# Reshaping a nanobody against a papain-like peptidase

The target is a protein from Autobranchia, a group of bivalves, that contains a peptidase C1A papain C-terminal domain. The sequence shown may be just one domain of it.

Target sequence: MHDCCAKTPIASNHIFQCVLDIGGLCSTGDYPRSTSVCKNSTCQAVATVNGGKQVPTGDETAMKAAVYTTPVFALVDASHPSFQLYRAGTYIEPRCSSSMLDHALQVVGYGSASGVDYWICKNSWGVNWGMQGYIYIARNKGNMCGIASFTLYHV

Starting nanobody (VHH): EVQLVESGGGLVQPGGSLRLSCAASGFTSRIPLMAWFRQAPGKEREFVAESMRGVEPSYGASVVGRFTMSRDDSKNTVYLQMNSLRAEDTAVYYCAALALSPGGTIEVYWGQGTLVTVSS

The predicted pose of the binder on its target:
């Protein structure tokens, strides 16, 4: 049930359920208001929306610490044609918004190459997009595309 | 205060149509992800539809082709157009949002629901 986020950062068309799973909420069909508890009582313990943790908005240093320990769900601005047409390299889009987020990625790592810092992100558009389904987004470059604006991870 | 308020539920005959609305208020930032869920009596909550801002909605298998979700981001409102309604569509329909709280945390918000009854 909860594998949508564990192996594929954004599995299929069930993004909301994937977010619920990351935050420790029950699987699809669980409703805390009409039934007090899902099948495992763990859901009652994390019934608050704070079952997962988030990076302070725009704080890429804190985000690095979080990504070191676990993949981080992140929303980004993927509205520009350069994102759809991305093939390789470090993605820098000068027109990216840090607040108008329209796409979900799983940030699975980070690195540096030739003085350029980047986030390693898994996209949901298959292996023929980008670098075998991955994109490197510039890190420490002004919260590129809002990569640190709307995050969630589980500890 | 952050709220999601559903409206538009009611009694409708099989084959009929209804349009649900969900108005969001009190949010300090744009709401990136909104969704519809439903829960029939005695059953678990079922995913109906979701839409990220600016992205085509996705649908649950039981409603694809019959229901259409849309967003008006200027009003923080989502709609669910339900066509070709069947008795098994009878449920309380819930709006949900994934958004930043006024305190700056990411939270899931649920409305109180609107009842749709499909009966001849």
């Amino acid at each position: 049930m909860h594998d949508c986020c564990a192996k594929t950062p954004i599995a299929s068309n069930h993004i909301f359920q994937c977010v619920l799973d990351i935050g420790g909420l029950c699987s699809t069909g669980d409703y805390p208001r009409s039934t007090s508890v899902c099948k495992n009582s763990t859901c009652q313990a994390v019934a608050t929306v704070n079952g997962g943790k988030q990076v302070p908005t725009g704080d890429e240093t804190a985000m690095k610490a979080a990504v070191y320990t676990t993949p981080v769900f992140a929303l980004v601005d993927a509205s520009h044609p350069s994102f759809q047409l991305y093939r390789a390299g470090t993605y820098i889009e000068p027109r990216c918004s840090s607040s108008m987020l329209d796409h979900a990625l799983q940030v699975v790592g980070y690195g540096s190459a030739s003085g350029v810092d980047y986030w390693i992100c898994k996209n949901s558009w298959g292996v023929n997009w980008g670098m075998q389904g991955y994109i490197y987004i510039a890190r420490n470059k002004g919260n590129m595309c809002g990569i640190a604006s709307f995050t969630l991870y589980h500890v | 205060e952050v709220q999601l308020v559903e409206s538009g539920g009611g009694l409708v005959q099989p084959g009929g149509s209804l349009r649900l609305s969900c108005a969001a208020s009190g949010f300090t930032s744009r709401i990136p992800l909104m969704a519809w869920f439903r829960q029939a009596p005695g059953k678990e909550r079922e995913f109906v539809a979701e839409s990220m801002r600016g992205v085509e909605p996705s649908y649950g298998a039981s409603v694809v082709g019959r229901f259409t979700m849309s967003r008006d981001d200027s009003k923080n409102t989502v709609y669910l157009q339900m066509n070709s309604l069947r008795a098994e569509d009878t449920a309380v329909y819930y709006c949900a949002a994934l958004a930043l709280s006024p305190g700056g945390t990411i939270e899931v918000y649920w409305g109180q629901g609107t009842l749709v009854t499909v009966s001849s």

The site on the target combines a helix carrying I15, F16, V19 and L20, strand residues including L75, D102 and F150, and the surrounding loops. Numbering is sequential along each chain, with no antibody scheme.

All structures and binding effects here are predicted by computation, and none is measured. Each mutant is built on the best design so far, called the reference, and compared with it.

## S29T/G54N

The calculation favors S29T/G54N, which becomes the reference. Neither binder position, 29 in CDR1 or 54 in CDR2, holds a steady contact with the target before or after replacement. The pose shifts, but no direct contact explains the gain.

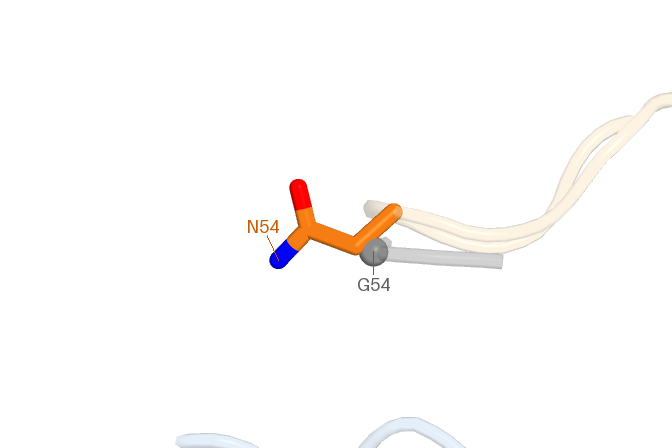
G54N has no target residue close enough to draw; close-ups show old side chains in gray, new ones in orange and target residues in blue. Each close-up shows one of several predicted models, with close polar atoms joined by dashes; only those that persist from model to model count as bonds in the text.

## Y59F/G104V

Y59F/G104V is disfavored, and the reference stands. In the reference, binder Y59 in CDR2 has no stable contact, while G104 in CDR3 only grazes target Q54 and T57. The mutant cannot be placed with confidence. Valine may restrict a loop that needs glycine's freedom, though the lost tyrosine hydroxyl could also matter.

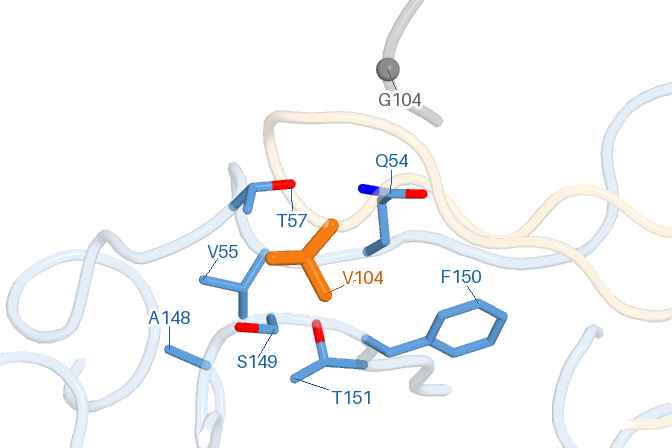
G104V is laid onto the reference pose near target Q54, T57 and F150.

## L98M/I106G

This CDR3 pair is strongly favored by the calculation and is carried forward. Binder L98 rests against target F16 and V19, and the flexible methionine reaches F150 as well. Binder G106 gives up isoleucine's packing against target Q54, F150 and T151 but keeps the backbone hydrogen bond to Q54.

Despite a few losses elsewhere, CDR1 gains contacts: binder T29 settles against target S99 and M100, and binder R30 forms a salt bridge with target D77. Removing bulk may let the nanobody seat differently, but the two replacements cannot be credited separately.

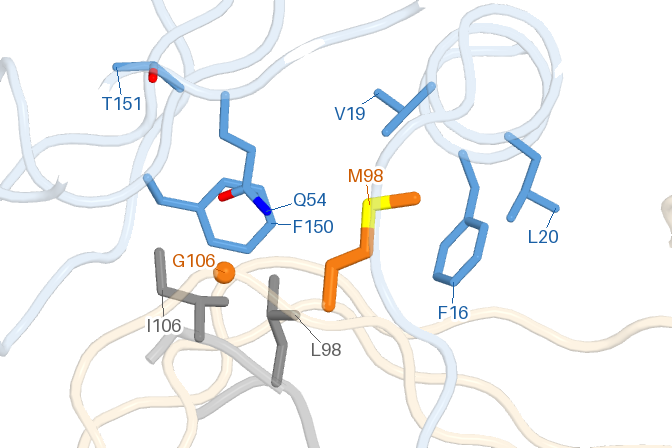
L98M and I106G appear with target F16, V19, Q54 and F150.

## L100H/G106W

The calculation strongly disfavors L100H/G106W. Binder L100 in CDR3 fills a patch formed by target S99, L101, S149 and F150, whereas the more polar histidine merely brushes target T57. Binder W106 keeps the bond to target Q54, adds one to the S149 backbone and leans on F150.

Those additions apparently cannot make up for the vacated patch and the losses in CDR1, where binder T29 leaves its partners and R30 parts from target D77.

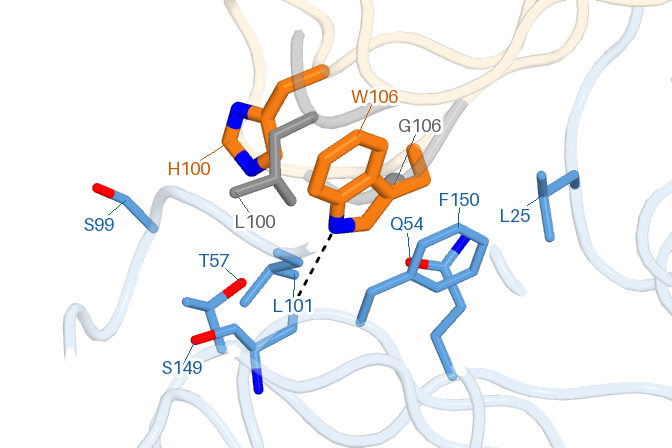
G106W and L100H are shown among target Q54, T57, L101, S149 and F150.

## T29G/L100I

T29G/L100I is also strongly disfavored. With no side chain, binder G29 loses target S99 and hardly reaches M100. Binder I100 retains target L101 and F150 but misses S99 and S149, and binder R30 loses its packing on target L101. Isoleucine is as hydrophobic as leucine but branches closer to the backbone, so shape may matter here.

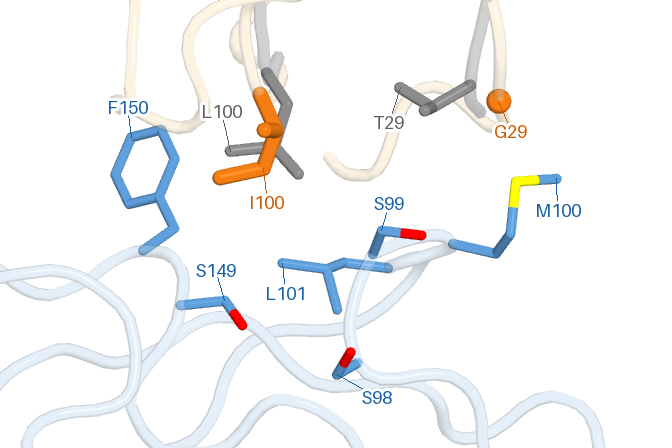
L100I and T29G are drawn with target S99, M100, L101, S149 and F150.

## P32I/M98L

The calculation goes against P32I/M98L. Binder P32 in CDR1 nestles against target L75, L101 and D102, while isoleucine makes only a glancing contact with L75. Binder T29 again loses its packing, and R30 its salt bridge to target D77.

Binder L98 keeps all of methionine's partners. That makes the loss of proline, whose ring may hold CDR1 in shape, the likelier cause.

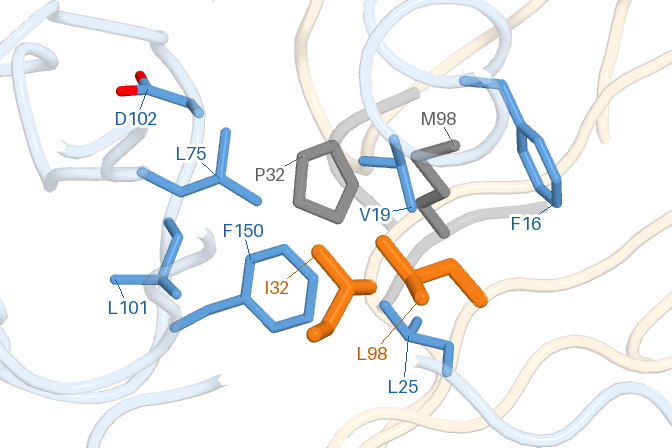
M98L and P32I appear beside target F16, V19, L75, L101, D102 and F150.

## M98I/Y109I

This mutant is disfavored by a wide margin. Binder I98 still meets target F16, V19 and F150, but at the end of CDR3, I109 scarcely touches target T28, where tyrosine packed. Binder R30 also loses target L101 and its salt bridge to D102. Two side chains branched near the backbone may reshape CDR3, although the local contacts do not explain the change in CDR1.

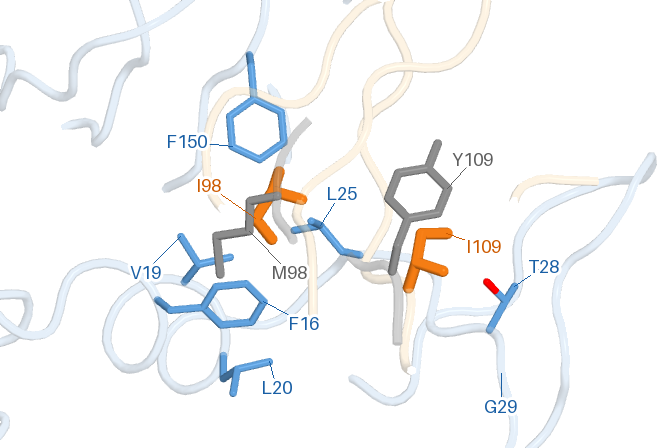
M98I and Y109I are shown with target F16, V19, T28 and F150.

## M52H/G106A

M52H/G106A fares much worse than the reference in the calculation. Binder M52 in CDR2 lies against target H103 and A104, but the stiffer, more polar histidine contacts target I15 instead. Binder A106 touches target F150 and loses the backbone bond to Q54. Larger residues kept that bond, so size alone cannot explain its loss. Binder R30 again separates from target L101 and D102.

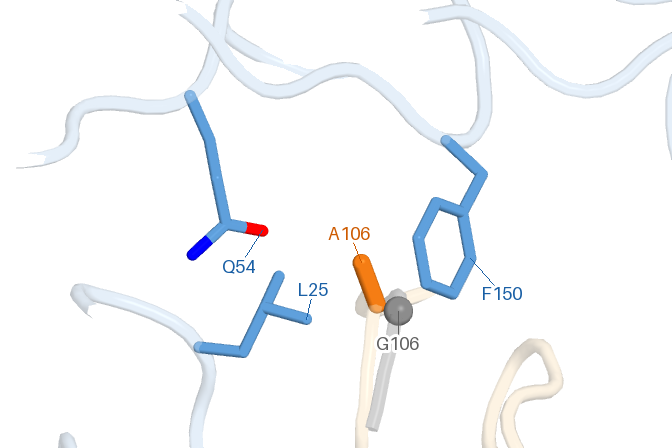
G106A is drawn with target L25, Q54 and F150.

## T29F/M98W

The calculation strongly disfavors T29F/M98W and finds no reliable pose for it. In the reference, binder T29 fits against target S99 and M100, and binder M98 against target F16, V19 and F150. Large aromatic rings could crowd either place, but there are no trustworthy contacts to confirm this.

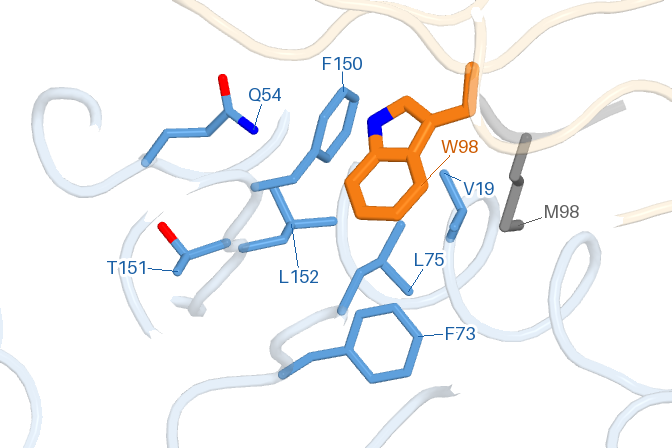
M98W is shown near target V19, F73, L75 and F150.

## S58G/M98L

S58G/M98L is favored and takes over as the reference. Binder G58 in CDR2 keeps only a trace of serine's contact with target N13, while binder L98 preserves the packing on target F16, V19 and F150. Binder E50 regains a hydrogen bond to the backbone of target H14.

Glycine may give E50 room to settle, although its effect is not isolated. Leucine's return suggests that methionine is not essential at binder position 98.

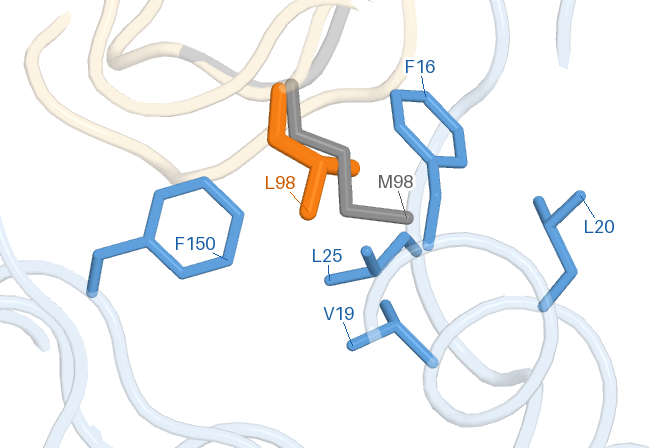
M98L appears with target F16, V19, L20 and F150.

## V55I/Y109G

V55I/Y109G is heavily disfavored by the calculation. Binder V55 in CDR2 skims target H103, S124 and W125, and isoleucine skims only the last two. Binder G109 gives up most of tyrosine's contact with target T28.

Elsewhere, binder T29 loses target M100, and the hydrogen bonds from binder E50 to target H14 and from binder N54 to target W125 disappear. The tyrosine ring may help steady the whole pose.

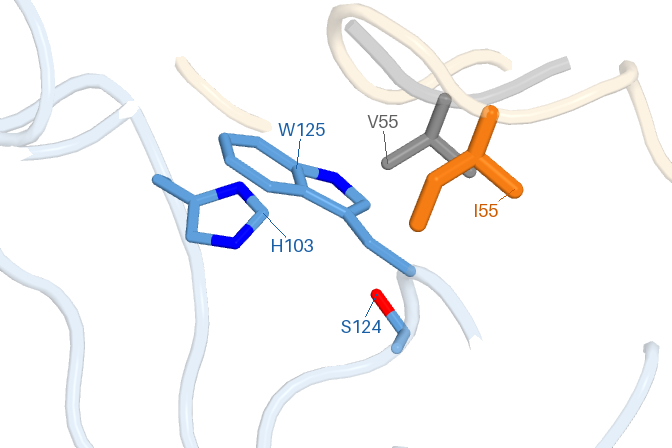
V55I is drawn beside target H103, S124 and W125.

## E107L/V108L

The calculation disfavors this CDR3 pair. Binder position 107 contacts target C26 as either glutamate or leucine. Binder L108 keeps valine's backbone bonds to target C26 and T28 and its packing on F16 and L25, but trades L20 for S27.

Binder framework residues F47 and W110 lose contacts with target H14 and S27 respectively, and binder N54 loses its bond to target W125. The shorter valine may fit the hydrophobic surface better.

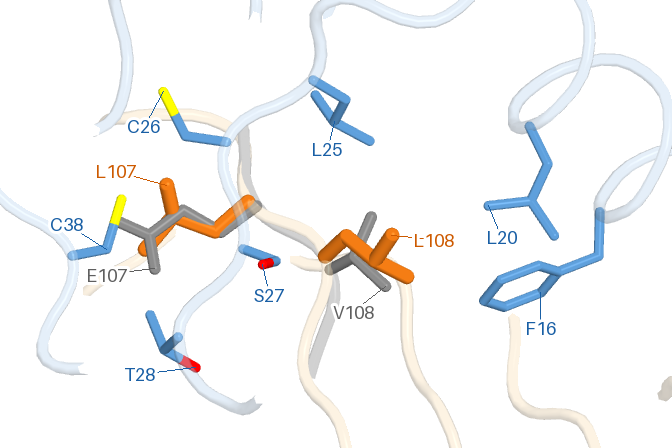
V108L and E107L are shown with target F16, L20, L25, C26, S27 and T28.

## A96P/L100P

A96P/L100P is disfavored too. Binder P96, at the base of CDR3, touches target F16 just as alanine does. Binder P100, however, retains only target L101 from leucine's patch, probably because its ring lacks the reach. Binder R53 gains contacts with target W125, but binder T29 loses target S99, and binder R30 loses its bonds to target D77 and the M100 backbone.

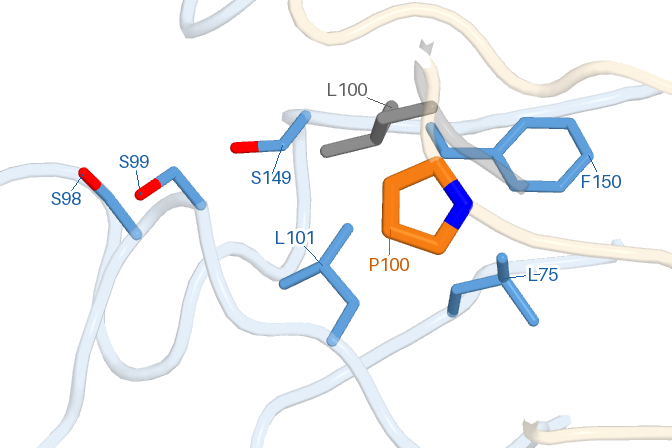
L100P appears with target S99, L101, S149 and F150.

## R53Y/L100F

The calculation strongly disfavors R53Y/L100F, which has no dependable pose. In the reference, binder R53 in CDR2 packs against target S79 and forms a salt bridge with D102, an interaction neutral tyrosine cannot make. Phenylalanine may also be too broad for the patch that binder L100 occupies. Either could account for the result.

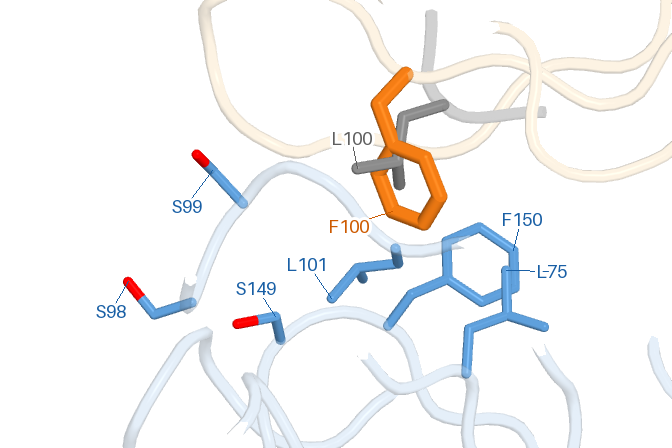
L100F is drawn among target L75, S99, L101, S149 and F150.

## R30P/Y109S

R30P/Y109S is disfavored by a large margin. Binder R30 forms salt bridges with target D77 and D102 and a hydrogen bond to the M100 backbone, while proline keeps only the packing on M100. Binder S109 swaps tyrosine's packing on target T28 for a hydrogen bond. That seems poor compensation for losing a positive charge beside two aspartates, especially as binder T29, P32 and L100 also shed contacts.

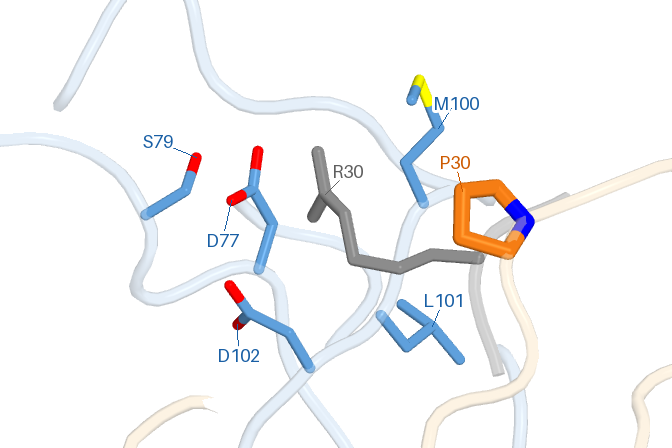
R30P is shown with target D77, S79, M100, L101 and D102.

## The final design

The best design is the reference established by S58G/M98L. It differs from the start by S29T/G54N/S58G/I106G, with binder position 98 back at leucine. The calculation strongly favors it over the starting nanobody and models its interface with confidence.

Final sequence: EVQLVESGGGLVQPGGSLRLSCAASGFTTRIPLMAWFRQAPGKEREFVAESMRNVEPGYGASVVGRFTMSRDDSKNTVYLQMNSLRAEDTAVYYCAALALSPGGTGEVYWGQGTLVTVSS

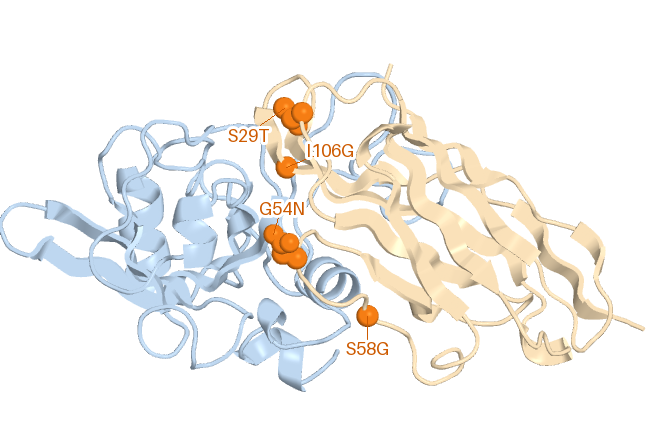
The final complex shows the target in pale blue, the binder in pale orange and side chains that differ from the start as orange spheres.

## What this target wants

The predictions favor hydrophobic side chains of moderate size over the target's helix and F150. Binder L33, A35, F37, A96, L98 and V108 surround target F16, with leucine or methionine acceptable at position 98. Binder L100 covers the patch around target L101 and F150, and every mutant replacing it is disfavored.

At target D77 and D102, the predictions favor positive charge, supplied by binder R30 and R53. Nearby, binder T29 and P32 provide compact packing, and binder M52 lies against target H103 and A104.

Backbone hydrogen bonds complete the modelled interface. Binder E50 reaches the backbone of target H14, I15 and F16, while binder G104 and G106 bond to target T57 and Q54. Binder V108 and W110 pair with the target loop from C26 to T28, where the ring of binder Y109 also rests.

Since replacements come in pairs, these single-position preferences are inferences. The predictions argue against bulky aromatics at binder positions 29, 98, 100 and 106, against removing either arginine or Y109, and against local gains that come at the cost of CDR1's contacts.